# Fitting a nanobody to a GntR-type protein

The target, an HTH GntR-type domain-containing protein from Bacillota, posed a problem of mixed chemistry. Along a strand at the binding site, greasy isoleucines sat among charged side chains and backbone groups available for hydrogen bonding, with a helix phenylalanine nearby. A binder had to cover the nonpolar surface without leaving buried polar groups unpaired.

Target sequence: MELNNTIAKPLYKQLEDQLKEEIDTGKRKAGSRLPTENELSTTYNVSRVTVRKALAGLSELGYLDRKSGKGTFVAEKRIQRNISKGVTGFSEMCRTMGAVPGAKTIKIAIEDPTEKDMELMHITPDKKILVLERIRYADEKPVLLEINRFPESFSFLFGENLNDTSLYDVLQNHNIIFDHSDKTLDIVFASAQEAKILGISKGYPLLRIESTIYNTDCSLVQRCKQLCIGDKFKFTI

Starting nanobody: QVQLVESGGGLVQVGGSLRLSCVVSGSISGNYNMGWYRQAPGKRREMVADIYSGDITNYAGSVKGRFTISRDNAKKTSYLQMNNVKPEDTGVYYCRLNYYREYWGQGTQVTVSS

The two are predicted to dock like this:
């Protein structure tokens, strides 16, 4: 495709958009090597400065990965995640980056509380909790295992469709709002069962995010644990 | 109301096989988990196998590799295939449903004879 310097859109943006389209449609596959700057300059009849600017723009958008001494490659997609006190649903994160969100419910169960549940949720041992476990997908690939622990009053979730749906949206339909959260983060390594569920090797590095999530009235909504496959995410703060 | 009906228990020889079934009667829909527990005379009820909504299974160490849990969602049924049974597998086997609360069946006797 030829670039056209007689239209208002700059040549580097035209090249950026052309390469982005080729990546998005699969004409340039993830992990493949791009032509050199000289080759792109010749192919599109633009200056090397224009090529560098377009490639820099695509790299900043996460489309390209420069490997020192080896060239420029089409990047594997990573889920962009802002770690803050606010609450953003996984489905929204996927849509913002142009990925298709998915979910598969592994487990929904009424269980006795753990000591940590009793402490953090202010419940006695005779109370029950609801435990929800889901695999979350981006573009049909597993990217995290999510474990939610709710007060028993959330047992209405048994009747909800939680496959390929947003838990955030389901809860909003029940007038439950995620207002704010307290989070902790650490690195853990996948157990045999976690590895089987996520389709990764035992011992694979996971970022563990543990959250306590509150409604606008500061009442507890849930405790949440997310086991994120480390190389599928890029985190900002 | 929701009830659990177990079947398939009985007498089986050491090294033999037996298949237990549990049918959920009543109105259930959406997400639920099923499982099998057992109780030998004078012992506490113990987990044997669980199967969750995503067909993820969990087994007691004493039965891993010998027993298989499965489910048929259209029939609201879980199955416990017991292979290579041992005398210590003798006991009353209880079906468990986790759906808004825990439900238990009445139990079915399994007796392993030499």
């Amino acid at each position: 495709m030829e670039l056209n310097n007689t239209i208002a859109k700059p040549l580097y943006k035209q090249l950026e958009d052309q390469l982005k389209e080729e990546i998005d449609t699969g004409k340039r596959k993830a992990g493949s090597r791009l032509p050199t700057e000289n080759e792109l300059s010749t192919t599109y009849n633009v200056s090397r400065v224009t090529v560098r600017k377009a490639l820099a723009g695509l790299s900043e958008l996460g489309y390209l990965d420069r490997k020192s001494g080896k060239g420029t490659f089409v990047a594997e997609k990573r889920i962009q995640r802002n770690i803050s006190k606010g609450v953003t649903g996984f489905s929204e994160m996927c849509r913002t980056m142009g990925a298709v969100p998915g979910a598969k419910t592994i487990k929904i169960a009424i269980e006795d509380p753990t000591e940590k549940d009793m402490e953090l949720m202010h419940i006695t041992p005779d109370k029950k909790i609801l435990v929800l476990e889901r695999i979350r997908y981006a573009d049909e690939k597993p990217v995290l295992l999510e474990i939610n622990r709710f007060p028993e009053s959330f047992s209405f979730l048994f009747g909800e469709n939680l496959n390929d749906t947003s838990l955030y949206d389901v809860l909003q339909n029940h007038n439950i709002i995620f207002d704010h959260s307290d989070k902790t983060l650490d690195i853990v390594f996948a157990s045999a069962q976690e590895a089987k569920i996520l389709g990764i090797s035992k011992g694979y590095p996971l970022l563990r995010i543990e959250s306590t999530i509150y409604n606008t009235d500061c009442s507890l909504v849930q405790r949440c644990k997310q086991l994120c496959i480390g190389d599928k995410f890029k985190f900002t703060i | 109301q929701v009830q659990l009906v177990e079947s398939g228990g009985g007498l089986v020889q050491v090294g033999g096989s037996l298949r237990l079934s549990c049918v959920v009667s009543g109105s259930i829909s959406g997400n639920y988990n099923m499982g099998w527990y057992r109780q030998a005379p004078g012992k506490r009820r113990e987990m044997v196998a669980d199967i969750y909504s995503g067909d993820i299974t969990n087994y007691a160490g004493s039965v891993k590799g010998r027993f298989t849990i499965s489910r048929d969602n259209a029939k609201k049924t879980s199955y416990l295939q017991m292979n290579n049974v041992k005398p210590e597998d003798t006991g009353v086997y209880y079906c468990r449903l986790n759906y808004y609360r825990e439900y238990w069946g009445q139990g079915t006797q399994v007796t392993v004879s030499s």

All structures and effects on binding described here came from a structure prediction model, not from laboratory measurements. Residues are numbered sequentially along each chain rather than by an antibody scheme, and those not labelled as the target's belong to the nanobody.

At the start, CDR1 residues Asn31 and Asn33 met target Ile108. In CDR2, Tyr52 lay against target Lys107, while Gly54 and Ile56 engaged target Ile106. In CDR3, Asn98 hydrogen-bonded to the backbone of target Ile110, and Tyr99 and Tyr100 rested on target Phe158.

## CDR2 and the target strand

Let's talk about Tyr52Trp with Gly54Val. This pair was predicted to help binding greatly. Where tyrosine had packed only on target Lys107, the larger tryptophan also reached target Ile106 and Glu133. Val54 exchanged glycine's backbone hydrogen bond for packing on target Ile106. Nearby, Ile56 gained target Ile197, and Asn58 formed a hydrogen bond to target Gln193.

Broader nonpolar coverage was a plausible cause, though neither edit could be credited alone. This candidate became the parent, the design on which further edits were made and against which they were judged.

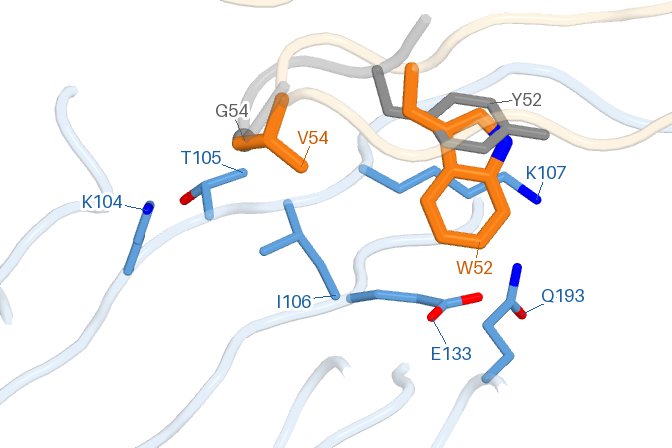
Tyr52Trp and Gly54Val near target Ile106, Lys107 and Glu133, with old side chains in gray, new ones in orange and target residues in blue. Throughout, dashed lines are the polar contacts of just the one model drawn; the text follows the consensus of the predictions, so the two can differ.

For Trp52Met with Ser53Ile, the model expected binding to fall sharply. Methionine kept target Ile106 and Lys107 but lost target Glu133. Ile53, like the serine, bonded to the backbone of target Ile106, and it added packing there and on target Lys107. Even with new hydrogen bonds from Asn31, these gains apparently could not replace a broad, rigid ring.

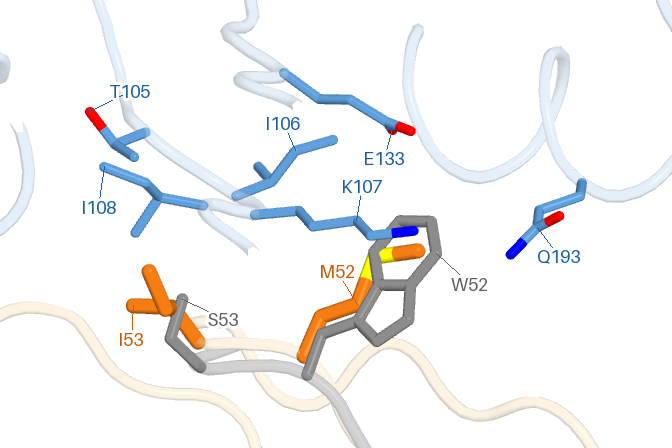
Trp52Met and Ser53Ile beside target Ile106, Lys107 and Glu133.

In the candidate carrying Asn31Tyr, Ile56Leu and Asn58Asp, the predicted hold on the target was weaker. Tyr31 added packing on target Thr105 and hydrogen bonds to target Leu162 and Asn163, and Leu56 kept isoleucine's partners. However, Asp58 lost the bond to target Gln193, perhaps because aspartate lacks asparagine's donor group. Trp52 also slipped off target Ile106 and Glu133, so losses in CDR2 may have outweighed gains in CDR1.

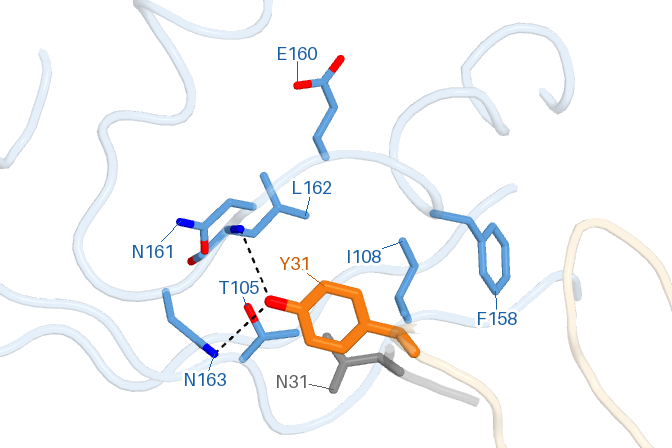
Asn31Tyr among target Thr105, Ile108, Leu162 and Asn163.

The set Ser53Tyr, Ile56Ser and Asn58Gln fell far short of the parent in predicted binding. Tyr53 moved its hydrogen bond from the backbone of target Ile106 to that of target Thr105, packing there and on target Ile108. Small, polar Ser56 lost target Ile197 and only grazed target Ile106. Gln58 missed target Gln193 despite keeping an amide, suggesting that geometry mattered too. Trp52 again left target Ile106 and Glu133.

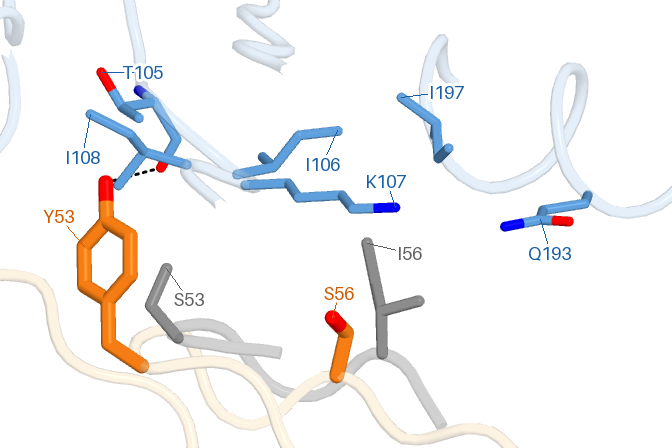
Ser53Tyr and Ile56Ser with target Thr105, Ile106, Ile108 and Ile197.

## CDR3, CDR1 and the edges of the site

Consider next Trp52Tyr, Ile56Phe and Asn98Arg. Together they were predicted to hurt binding badly. In the parent, Asn98 had fitted against target Ala109 and Ile110 and bonded to the latter's backbone. A long, charged arginine might have suited that spot poorly, but the model could not place this candidate reliably, leaving no contacts to explain the result.

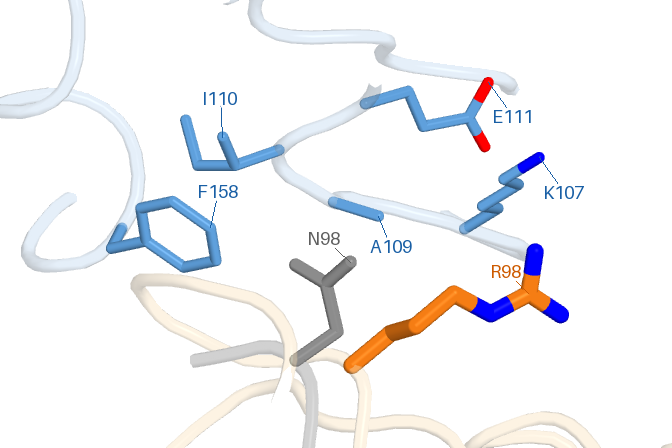
Asn98Arg near target Ala109, Ile110 and Glu111.

For Asn31Ile, Arg96Leu and Glu102Met, the model expected binding to rise. Ile31 kept target Ile108 and added target Thr105, both branched neighbours suited to a nonpolar side chain. In CDR3, Glu102 had formed a salt bridge with target Lys128 but also sat near the negative target Asp112. Neutral methionine gave up both interactions and packed on target Glu111. Leu96 lost arginine's faint contact with target Ile110, and Ile56 left target Ile106.

Better packing and relief of repulsion could each have contributed. All three edits were carried forward in the new parent.

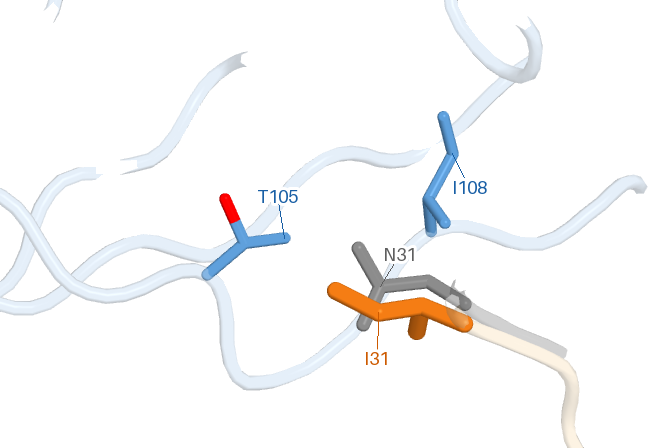
Asn31Ile beside target Thr105 and Ile108.

With Thr57Leu and Asn58Ile in CDR2, the modelled grip was weaker. Leu57 lost threonine's marginal contact with target Gln193, and Ile58 merely brushed that residue where asparagine had hydrogen-bonded to it. Although Ile56 regained target Ile106, this polar edge seemed to prefer a polar partner.

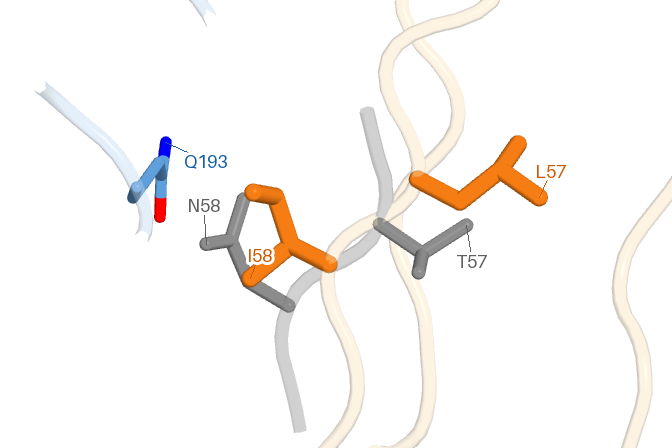
Thr57Leu and Asn58Ile next to target Gln193.

## The aromatic contacts and their neighbours

The combination of Trp52Phe, Val54Ala and Tyr100Phe trailed the parent by a wide margin in predicted binding. Of tryptophan's three partners, Phe52 kept only target Lys107, while Ala54 still met target Ile106. Phe100 packed on target Ser155, Phe158 and Gly159 but, having no hydroxyl, lost tyrosine's bond to the backbone of target Gly159. Either aromatic edit could have been costly.

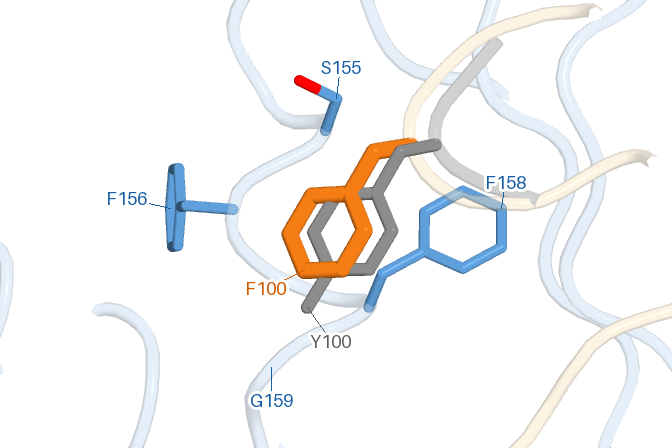
Tyr100Phe with target Ser155, Phe156, Phe158 and Gly159.

Let's turn to Asn33Asp with Tyr100Phe. The pair was predicted to harm binding severely. Position 33 in CDR1 skimmed target Lys107, Ile108 and Ala109 both before and after. Phe100 stayed on target Phe158 without the backbone bond, and Met102 lost target Glu111. With Trp52 retained, the result pointed toward the tyrosine hydroxyl, though an unpaired charge at 33 could also have hurt.

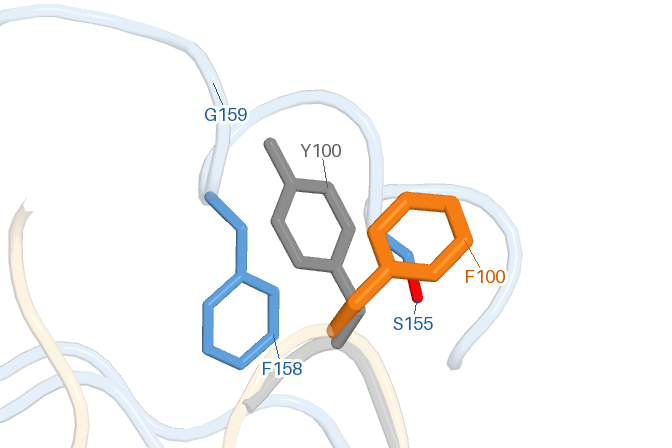
Tyr100Phe beside target Ser155, Phe158 and Gly159.

For Trp52Phe with Arg101Gly, the model expected a steep drop in binding. Position 101 in CDR3 only grazed target Ile110 either way. Phe52 now lay along target Thr105 through Ile108 but missed target Glu133. Meanwhile Ile31, Val54 and Ile56 lost target Thr105, Ile106 and Ile197, respectively. The ring's extra neighbours probably reflected a shifted fit, and glycine may also have loosened CDR3.

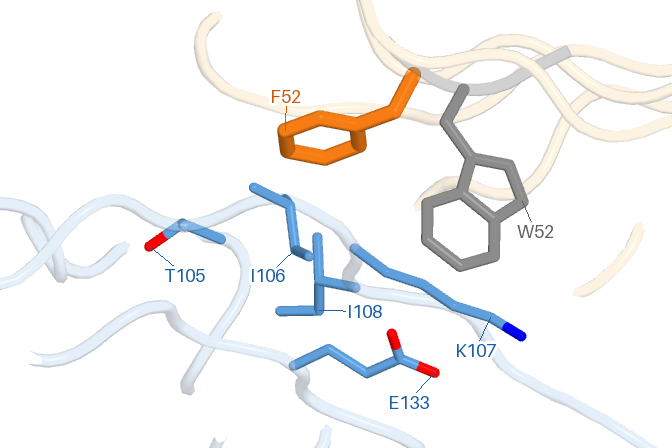
Trp52Phe with target Thr105, Ile106, Lys107, Ile108 and Glu133.

In the candidate with Ile31Val, Thr57Arg and Tyr99Arg, the computed hold was much weaker. Val31 traded target Ile108 for target Lys107, and position 57 remained peripheral. Arg99 packed on target Phe158, which the parent's tyrosine had hardly reached, and made a backbone bond to target Ile110. Asp55 gained a salt bridge with target Lys196.

The cost may have fallen on the rest of CDR3. Asn98 stopped packing on target Ile110, Tyr100 lost its bond to target Gly159, and Met102 left target Glu111.

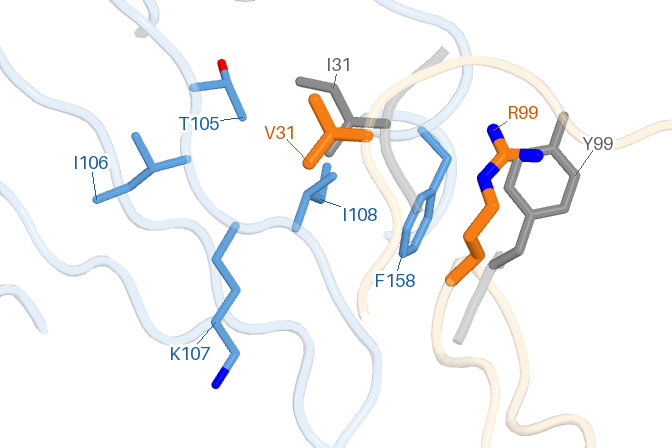
Ile31Val and Tyr99Arg near target Thr105, Lys107, Ile108 and Phe158.

The pair Trp52Phe and Val54Gly greatly underperformed the parent in predicted binding. Phe52 held only target Lys107, and Gly54 made no lasting contact, not even its original backbone bond. Both positions thus gave up target Ile106, consistent with a need for bulk over that side chain.

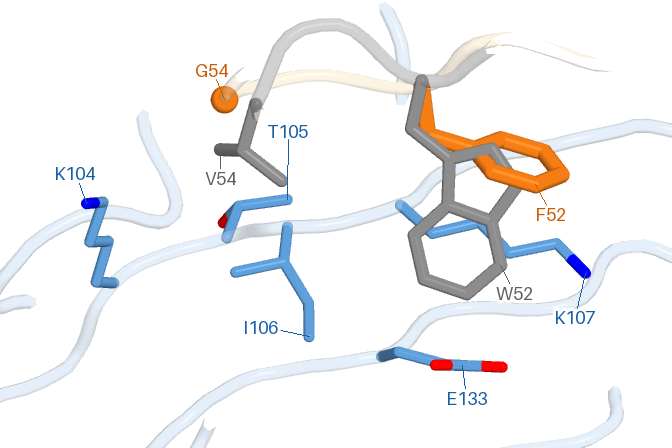
Trp52Phe and Val54Gly beside target Ile106, Lys107 and Glu133.

Now take Trp52Val, Val54Pro and Arg101Asp. They were predicted to impair binding heavily. No dependable pose emerged, so the cause remained uncertain. Valine removed the ring that had spanned target Ile106, Lys107 and Glu133, proline may have distorted CDR2, and aspartate reversed a charge near target Ile110.

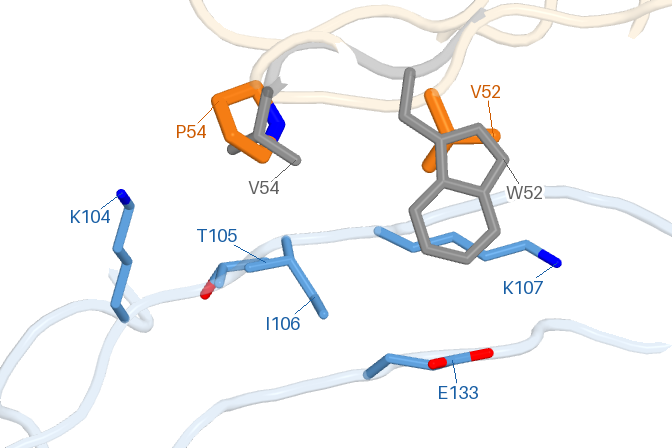
Trp52Val and Val54Pro laid onto the parent's pose, near target Ile106, Lys107 and Glu133.

For Asn33Leu, Asn58Arg and Tyr100Ser, the model expected binding to decline sharply. This candidate also lacked a trustworthy placement, so its contacts offered no explanation. The edits did replace the hydrogen-bond partners of target Gln193 and Gly159, and they removed the ring covering target Phe158.

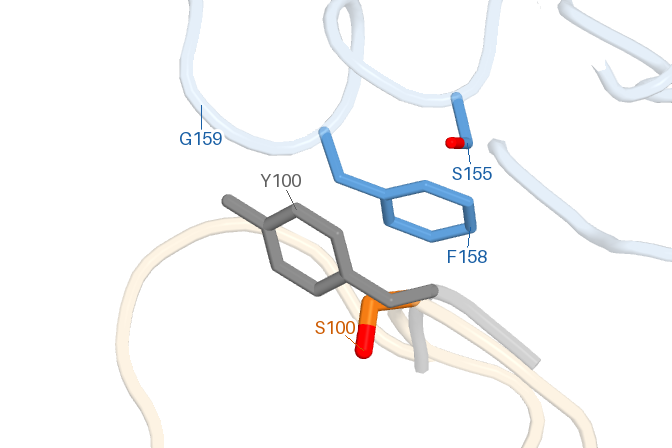
Tyr100Ser near target Ser155, Phe158 and Gly159.

## The whole interface

The best design carried Asn31Ile, Tyr52Trp, Gly54Val, Arg96Leu and Glu102Met. It was predicted to bind far better than the starting nanobody, with a confidently modelled interface.

Final sequence: QVQLVESGGGLVQVGGSLRLSCVVSGSISGIYNMGWYRQAPGKRREMVADIWSVDITNYAGSVKGRFTISRDNAKKTSYLQMNNVKPEDTGVYYCLLNYYRMYWGQGTQVTVSS

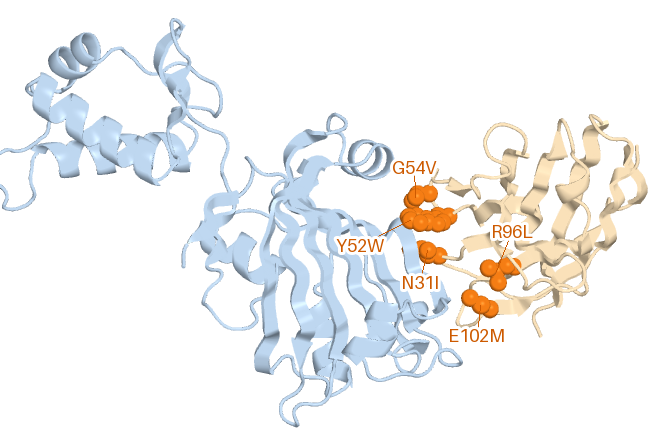
The final complex, with the target in pale blue, the nanobody in pale orange and the side chains that differ from the start as orange spheres.

Because edits always came in groups, preferences at single positions remained inferences. The predictions favored tryptophan at 52, spanning target Ile106, Lys107 and Glu133, surrounded by branched nonpolar residues: Ile31 on target Thr105 and Ile108, Val54 on target Ile106, and Ile56 on target Ile197. They also favored well-placed hydrogen bonds, from Asn58 to target Gln193, from Asn98 to the backbone of target Ile110, and from Tyr100 to that of target Gly159, with its ring on target Phe158. Neutral Met102 suited the acidic stretch at target Glu111 and Asp112.

The predictions disfavored candidates that shrank residue 52, replaced Asn58 or removed Tyr100's hydroxyl or ring, as well as those that gained new contacts by displacing these central ones.